# Minibinder mutations against a GIY-YIG domain-containing protein from Desulfurobacterium

Target sequence: MNFPESKGTYILVFSLQKRKLIHTRNKSFMLSEGIYSYVGSAFGAGGLKSRLNRHLKKRKKKHWHLDYVSTFRSFKPLVVYCFPEERIECYIADKFEKVFESVPDFGCSDCSCKSHLFLVNSVSEVDKIISNLPFFSFNLGG

Starting binder: NIEELIEILLEAIEIAQEKSGQRARFPANPKAGKRMLRAMLRRLGPEGQKEIAKLPDRKERIEAFNEFLKKYYGLSPD

Predicted structure:
């Protein structure tokens, strides 16, 4: 997928069509079926394009918490919001925490946020909450 | 001068959005939008900005920005 090559922040919205119990090295997560929004950043060498394309691969060595979810057949990516050149993942996570149920400790071991993974009602609800921010969106399916 | 380039870049983004079916949104909060647009111009660099500013008309400057958007931000026509 031709995502922005720049560094920046992203939101990956996906459906999980089956309840899953996730066992990482340190933590366990119970994920009900539903629509989720994951907030992340890509300020490493590969940028947004490399990171997002990695999240879309089904076969990969599990490194991130999201890798334990994105490798399931029931994982269906819906849309990506890209915020090129912006480091706003914690700002977005704080906005989402106020309105969505979060999966505590998911994807945030290196920051002060309570979570970077949120159970949402719809893609349109996510779009509305971020409507005053600049972004490029990429439809992935659904 | 930089503000003029920002306005032209925003117009180029609107055109790329119409042609590609991809969506770009710049909100009522101009501070957030301007920060991202300035960061995009920094990626182009001072020499790239000068080369675009030297083009004789606005249409040519928009076209140059469209190529930049395609290359670095994945905003391609159709």
């Amino acid at each position: 997928m031709n995502f922005p090559e720049s560094k920046g922040t992203y939101i990956l919205v996906f459906s999980l069509q089956k309840r899953k119990l996730i066992h990482t090295r340190n933590k366990s997560f119970m994920l009900s079926e539903g629509i989720y929004s994951y907030v992340g950043s890509a300020f490493g060498a590969g940028g947004l394009k490399s990171r997002l394309n990695r999240h879309l691969k089904k076969r990969k060595k599990k490194h991130w918490h999201l890798d334990y979810v994105s490798t399931f057949r029931s994982f269906k990516p819906l849309v990506v919001y890209c915020f090129p050149e912006e480091r706003i993942e914690c700002y977005i996570a704080d906005k989402f925490e106020k309105v969505f149920e979060s999966v505590p400790d998911f994807g945030c071991s290196d920051c002060s946020c309570k979570s970077h993974l949120f159970l949402v009602n719809s893609v349109s609800e996510v779009d509305k909450i971020i409507s005053n921010l600049p972004f490029f969106s990429f439809n992935l399916g659904g | 001068n930089i503000e003029e380039l920002i306005e032209i870049l925003l117009e180029a983004i609107e055109i790329a959005q119409e042609k590609s079916g991809q969506r770009a949104r710049f909100p009522a909060n101009p501070k957030a939008g301007k920060r991202m647009l300035r960061a995009m111009l920094r990626r182009l660099g001072p020499e790239g900005q000068k080369e675009i500013a030297k083009l004789p008309d606005r249409k040519e400057r928009i076209e140059a920005f469209n190529e930049f958007l395609k290359k670095y931000y994945g905003l391609s026509p159709d």

All structures and binding outcomes here were computed, and none was measured experimentally.

## R25I/Y72K

In the starting binder, strand residue R25 formed a salt bridge with target D127, packed against S131 and F135, and made a backbone hydrogen bond with F135. Binder Y72, in helix 4, made one with target E5. Checked in silico, R25I/Y72K looked like a large downgrade and was discarded. No reliable complex emerged. Losing the salt bridge may have contributed, but the mutations were not separated.

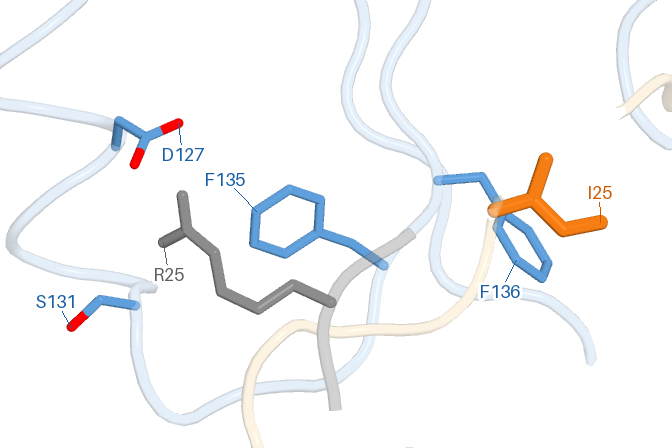
R25I overlaid on the parent complex near target D127, S131, F135 and F136, with the old side chain gray, the new one orange and target residues blue. Each close-up shows one of several predicted models, with close polar atoms joined by dashes; only those that persist from model to model count as bonds in the text.

## Q22K/M36Y

Binder loop residue Q22 touched target F138, while M36 in helix 2 lay against P84, P134 and F136. The variant was expected to bind less tightly than the parent, the best design so far, and was dropped. Its placement was uncertain. A rigid tyrosine may have crowded the hydrophobic patch, although the new lysine could also have been responsible.

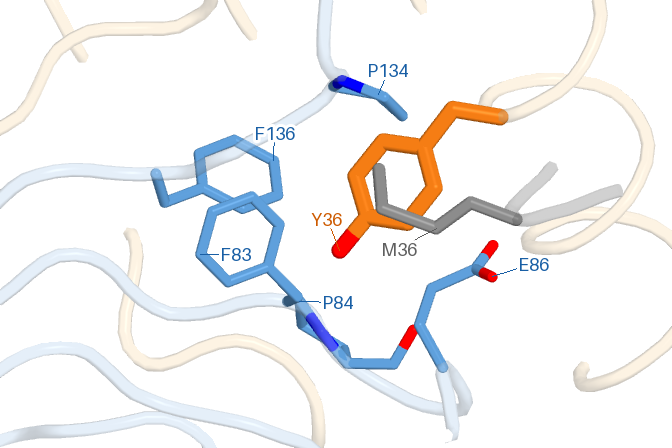
M36Y beside target F83, P84, E86, P134 and F136.

## P27Q/N29R

Binder P27, in the strand, packed against target N132, L133 and P134; N29, in the following loop, had no stable contact. Predicted binding improved, and this candidate became the parent.

Q27 hydrogen-bonded to the target's S131 backbone, packed against F135 and paired with its backbone, while R29 reached N132. Binder R23 gained hydrogen bonds to target N139 and A28 met P134, though the F26–P134, R35–E86 and A39–E85 binder–target contacts disappeared. Proline lacks a backbone NH, so replacing it plausibly helped the strands pair, but neither mutation was tested alone.

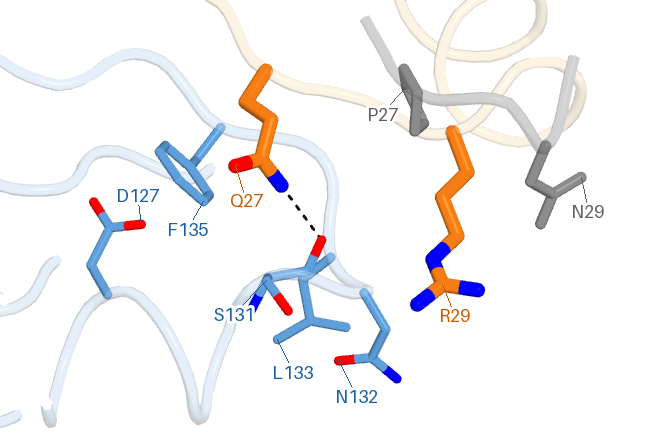
P27Q/N29R, with the old binder overlaid on the new complex, near target D127, S131, N132, L133 and F135.

## F26Y/M36L

In the new parent, binder strand residue F26 rested on target F136, and M36 on P134 and F136. The binder bearing F26Y/M36L outperformed the parent in the predictions and replaced it. Y26 stayed on F136, L36 added P84 to its partners, and binder I13 regained contact with F136. Better packing around this hydrophobic patch was a likely cause, with the credit undivided between the mutations.

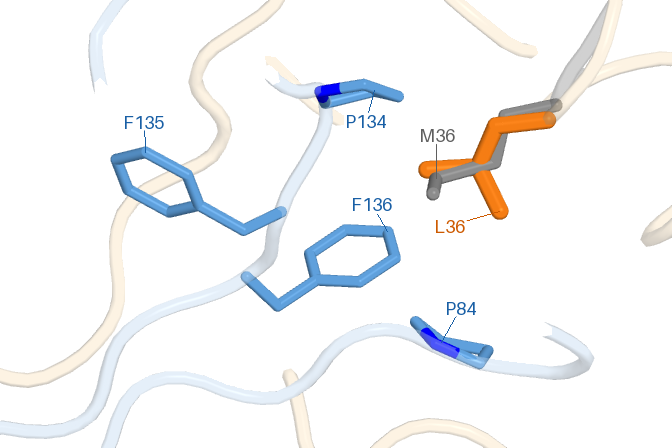
M36L among target P84, P134, F135 and F136.

## A24I

Binder strand residue A24 touched target F138. A24I appeared to improve predicted binding greatly and was carried forward. I24 kept the same partner, and binder S76 gained a hydrogen bond to target N2. Isoleucine probably covered more of the aromatic ring, and its branched side chain also suits strand geometry.

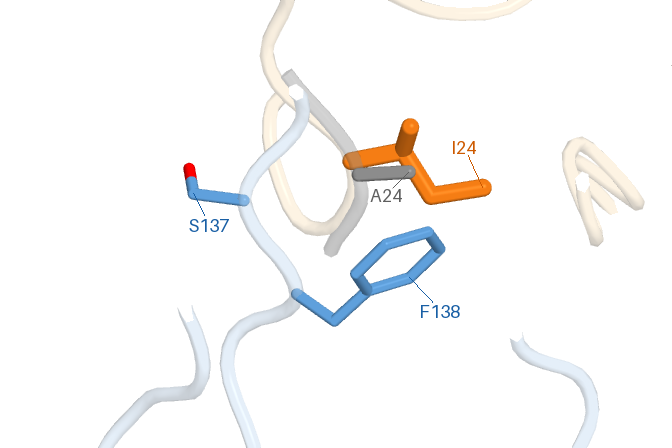
A24I next to target S137 and F138.

## Y72D/Y73K

In binder helix 4, Y72 made a backbone hydrogen bond with target E5, and Y73 packed against P84. Computationally, this pair looked like a large downgrade, so the parent stood. The candidate could not be placed reliably. Exchanging both rings for charges may have removed packing that supported the helix, and aspartate near target E5 could have added repulsion.

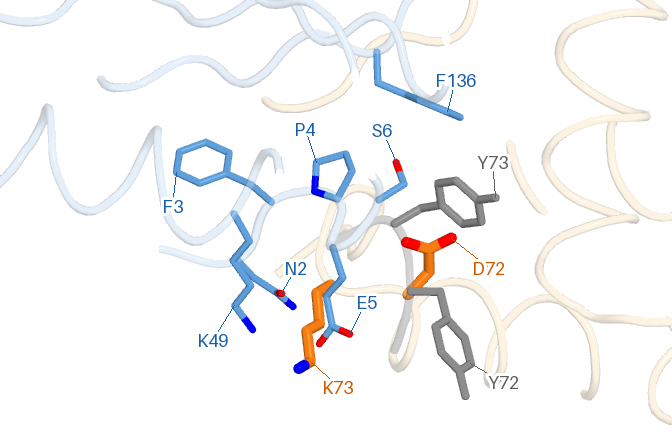
Y72D/Y73K overlaid on the parent complex near target N2, F3, P4, E5, S6, K49 and F136.

## I13F/Y73W

Binder I13, in helix 1, contacted target F136, and Y73 contacted P84. The variant was predicted to bind far less tightly than the parent and was set aside. Modelling gave no dependable arrangement. Both replacements were bulkier, suggesting that at least one site had little spare room.

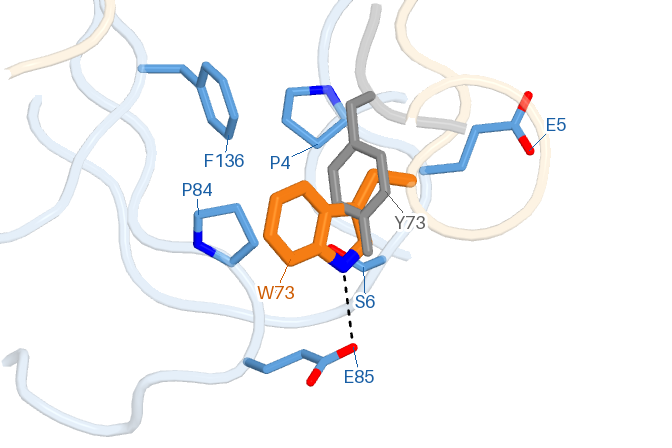
Y73W near target P4, E5, S6, P84, E85 and F136.

## I24V/Y26M

The binder's I24 and Y26 packed against target F138 and F136, respectively. Predicted binding suffered badly, and the parent was retained. Both new residues kept those partners, and binder L36 picked up F136, but the I13–F136, A28–P134 and S76–N2 binder–target contacts were lost. A shorter side chain at 24 and a flexible one at 26 may have supported the surrounding interface less well.

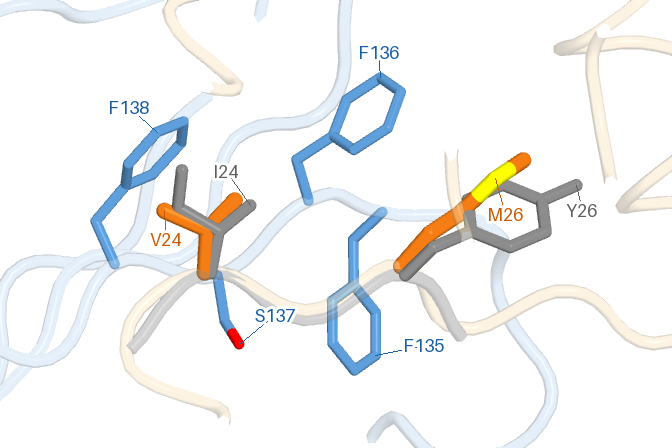
I24V/Y26M against target F135, F136, S137 and F138.

## Q27L

Binder Q27 hydrogen-bonded to the backbones of target S131 and F135 and packed against F135. The binder bearing Q27L underperformed the parent computationally and was not kept. Leucine touched both residues and preserved backbone pairing with F135, but its side chain could not hydrogen-bond to S131. That missing polar interaction was the likely cost.

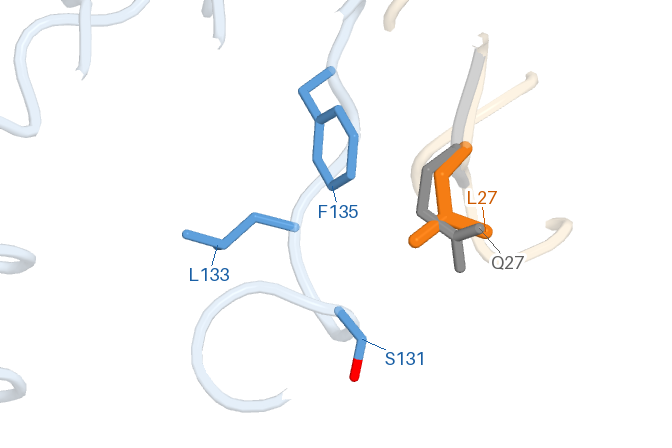
Q27L beside target S131, L133 and F135.

## R43K

Binder R43, in helix 2, touched target S6 and formed a salt bridge with E85. R43K appeared to have essentially no effect on predicted binding, and the parent stayed. Lysine made no persistent target contact, suggesting that the arginine's interactions contributed little, as is common for exposed salt bridges.

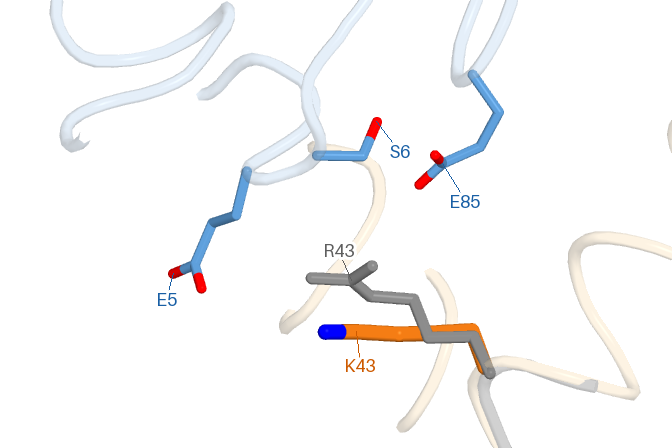
R43K near target E5, S6 and E85.

## R35L/Y73F

In the parent, helix 2 residue R35 formed a salt bridge with target E86, and Y73 rested on P84. In silico, R35L/Y73F looked like a large downgrade and was rejected. L35 found no lasting partner, and F73 only grazed target F3, P4 and F138. Binder R43 and S76 also lost their target contacts. Removing the charge, the tyrosine hydroxyl or both may have loosened this side of the interface.

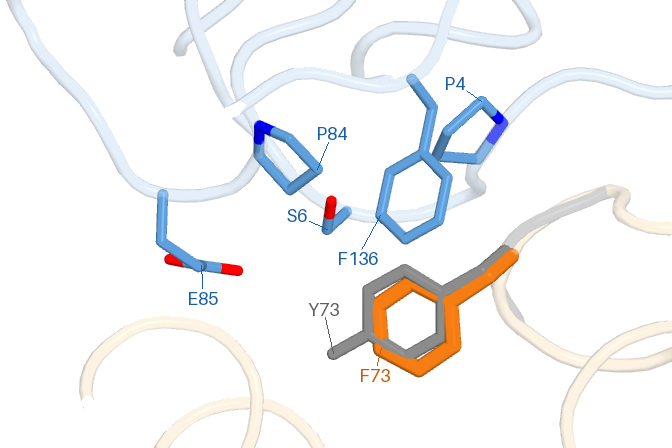
Y73F near target P4, S6, P84, E85 and F136.

## A28K

Binder loop residue A28 sat against target P134. The A28K variant was expected to bind much less tightly than the parent and was discarded. K28 had no steady partner, and binder A32 also left P134, although L36 gained target F135 and F136. A long, charged side chain probably could not fit where a methyl group had met the proline ring.

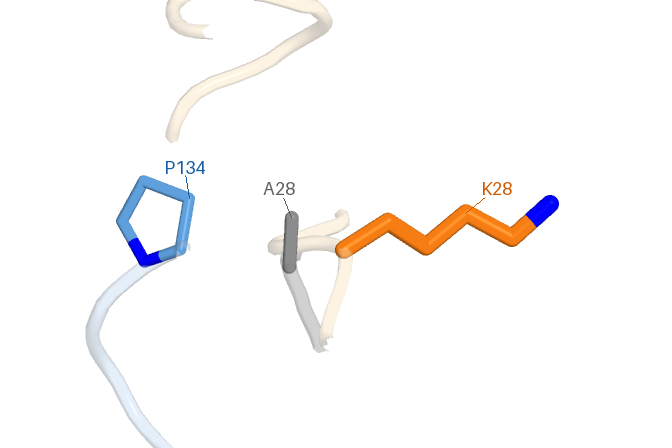
A28K beside target P134.

## R29K

Binder R29 packed against target N132. With R29K, predicted binding was about unchanged, and arginine was retained. Lysine kept the contact, and binder L36 picked up target F136. Either long, basic side chain seemed adequate here.

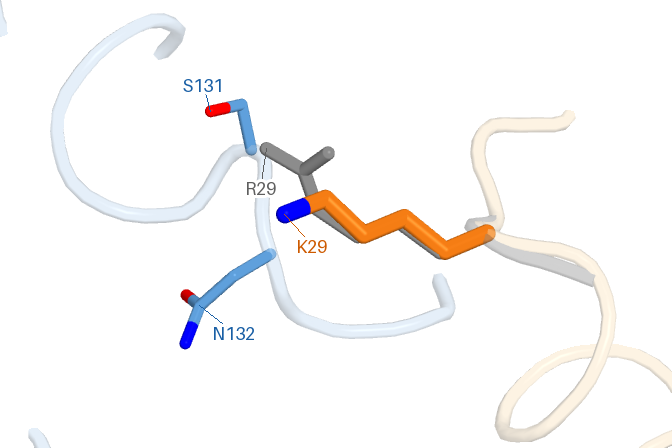
R29K near target S131 and N132.

## R29Q/A32L

Alongside R29 on target N132, binder A32 in helix 2 touched P134. The candidate bearing R29Q/A32L underperformed the parent in the predictions and was dropped. Both contacts survived and binder L36 gained target F136, so the contacts did not explain the decline. Lost charge at 29 or added bulk at 32 remained possible causes.

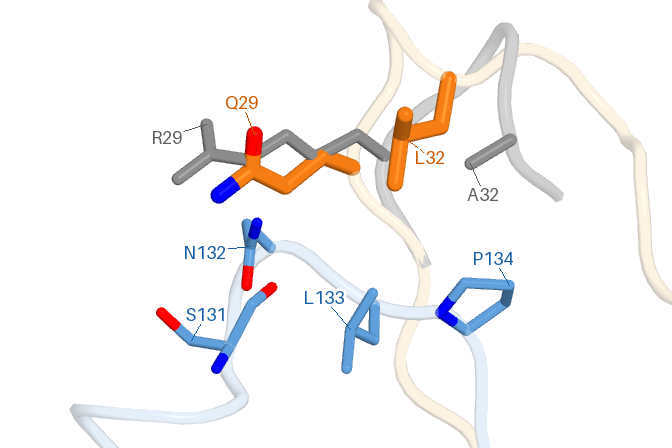
R29Q/A32L near target S131, N132, L133 and P134.

## Y26F/Q27L

Binder Y26 lay on target F136, while Q27 hydrogen-bonded to S131 and F135. This pair appeared to impair predicted binding severely and was not adopted. F26 stayed on F136, and L27 again lacked the S131 hydrogen bond. The decline exceeded that of Q27L alone, suggesting that the tyrosine hydroxyl mattered, though no target contact showed why.

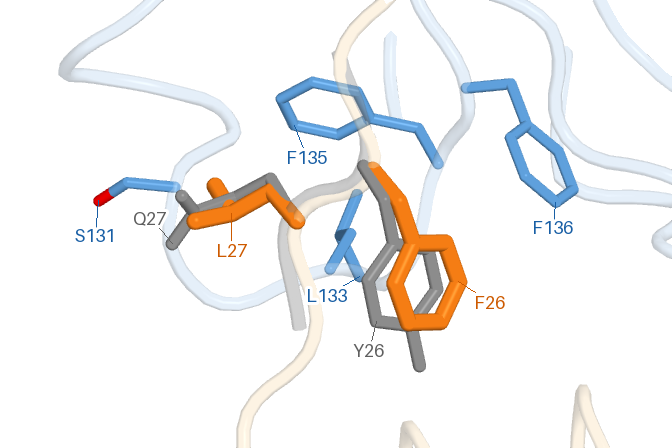
Y26F/Q27L beside target S131, L133, F135 and F136.

## Y26V

This mutation changed only binder Y26, which packed against target F136. Checked in silico, it looked like a large downgrade, leaving the parent in place. V26 still touched F136, as binder L36 and Y73 now did, but the I13–F136, A28–P134 and R29–N132 binder–target contacts vanished. Valine was probably too small to maintain the packing around the ring.

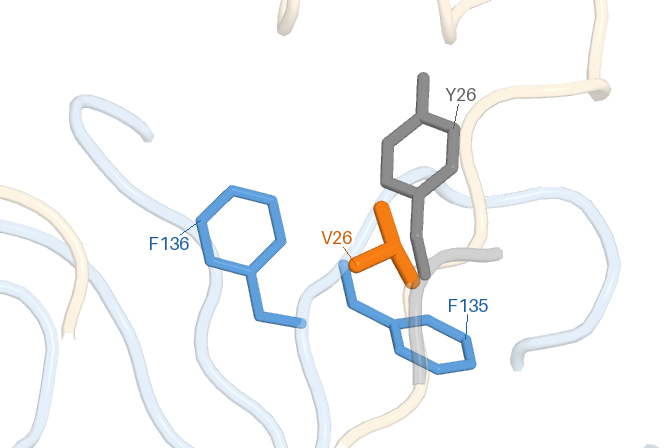
Y26V against target F135 and F136.

## Final design and target preferences

The best design carried A24I/F26Y/P27Q/N29R/M36L. It had a confidently modelled interface and was predicted to bind far better than the starting binder.

Final binder: NIEELIEILLEAIEIAQEKSGQRIRYQARPKAGKRLLRAMLRRLGPEGQKEIAKLPDRKERIEAFNEFLKKYYGLSPD

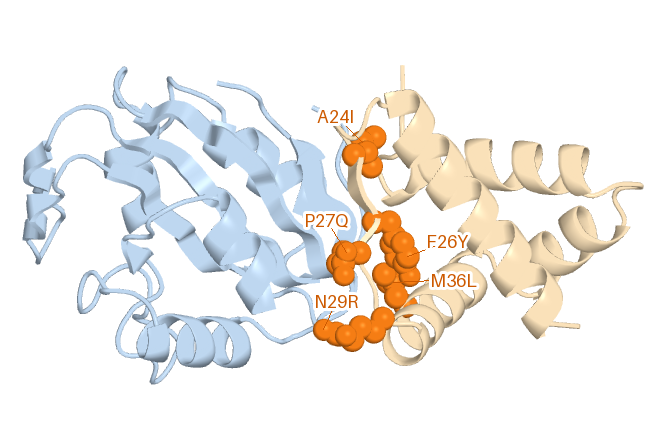
The final complex, with the target pale blue, the binder pale orange and side chains that differ from the start as orange spheres.

The predictions favored a binder strand paired with the target backbone at F135, S137 and N139. Along that strand, they preferred isoleucine at 24 against target F138, tyrosine at 26 against F136, and glutamine at 27 to hydrogen-bond with the S131 backbone. Target P134 was best met by small residues, clearly at binder position 28 and possibly at 32. Binder I13, L36, M40 and L75 completed the hydrophobic cover over target P84, P134, F136 and F138.

Binder positions 29 and 43 accepted arginine or lysine. R25 and R35, which paired with target D127 and E86, appeared worth keeping, as did Y72 and Y73, although these were changed only in double mutants. The predictions argued against replacing Y26, making position 27 nonpolar or placing lysine at 28, and more tentatively against larger aromatic residues at 13, 36 or 73.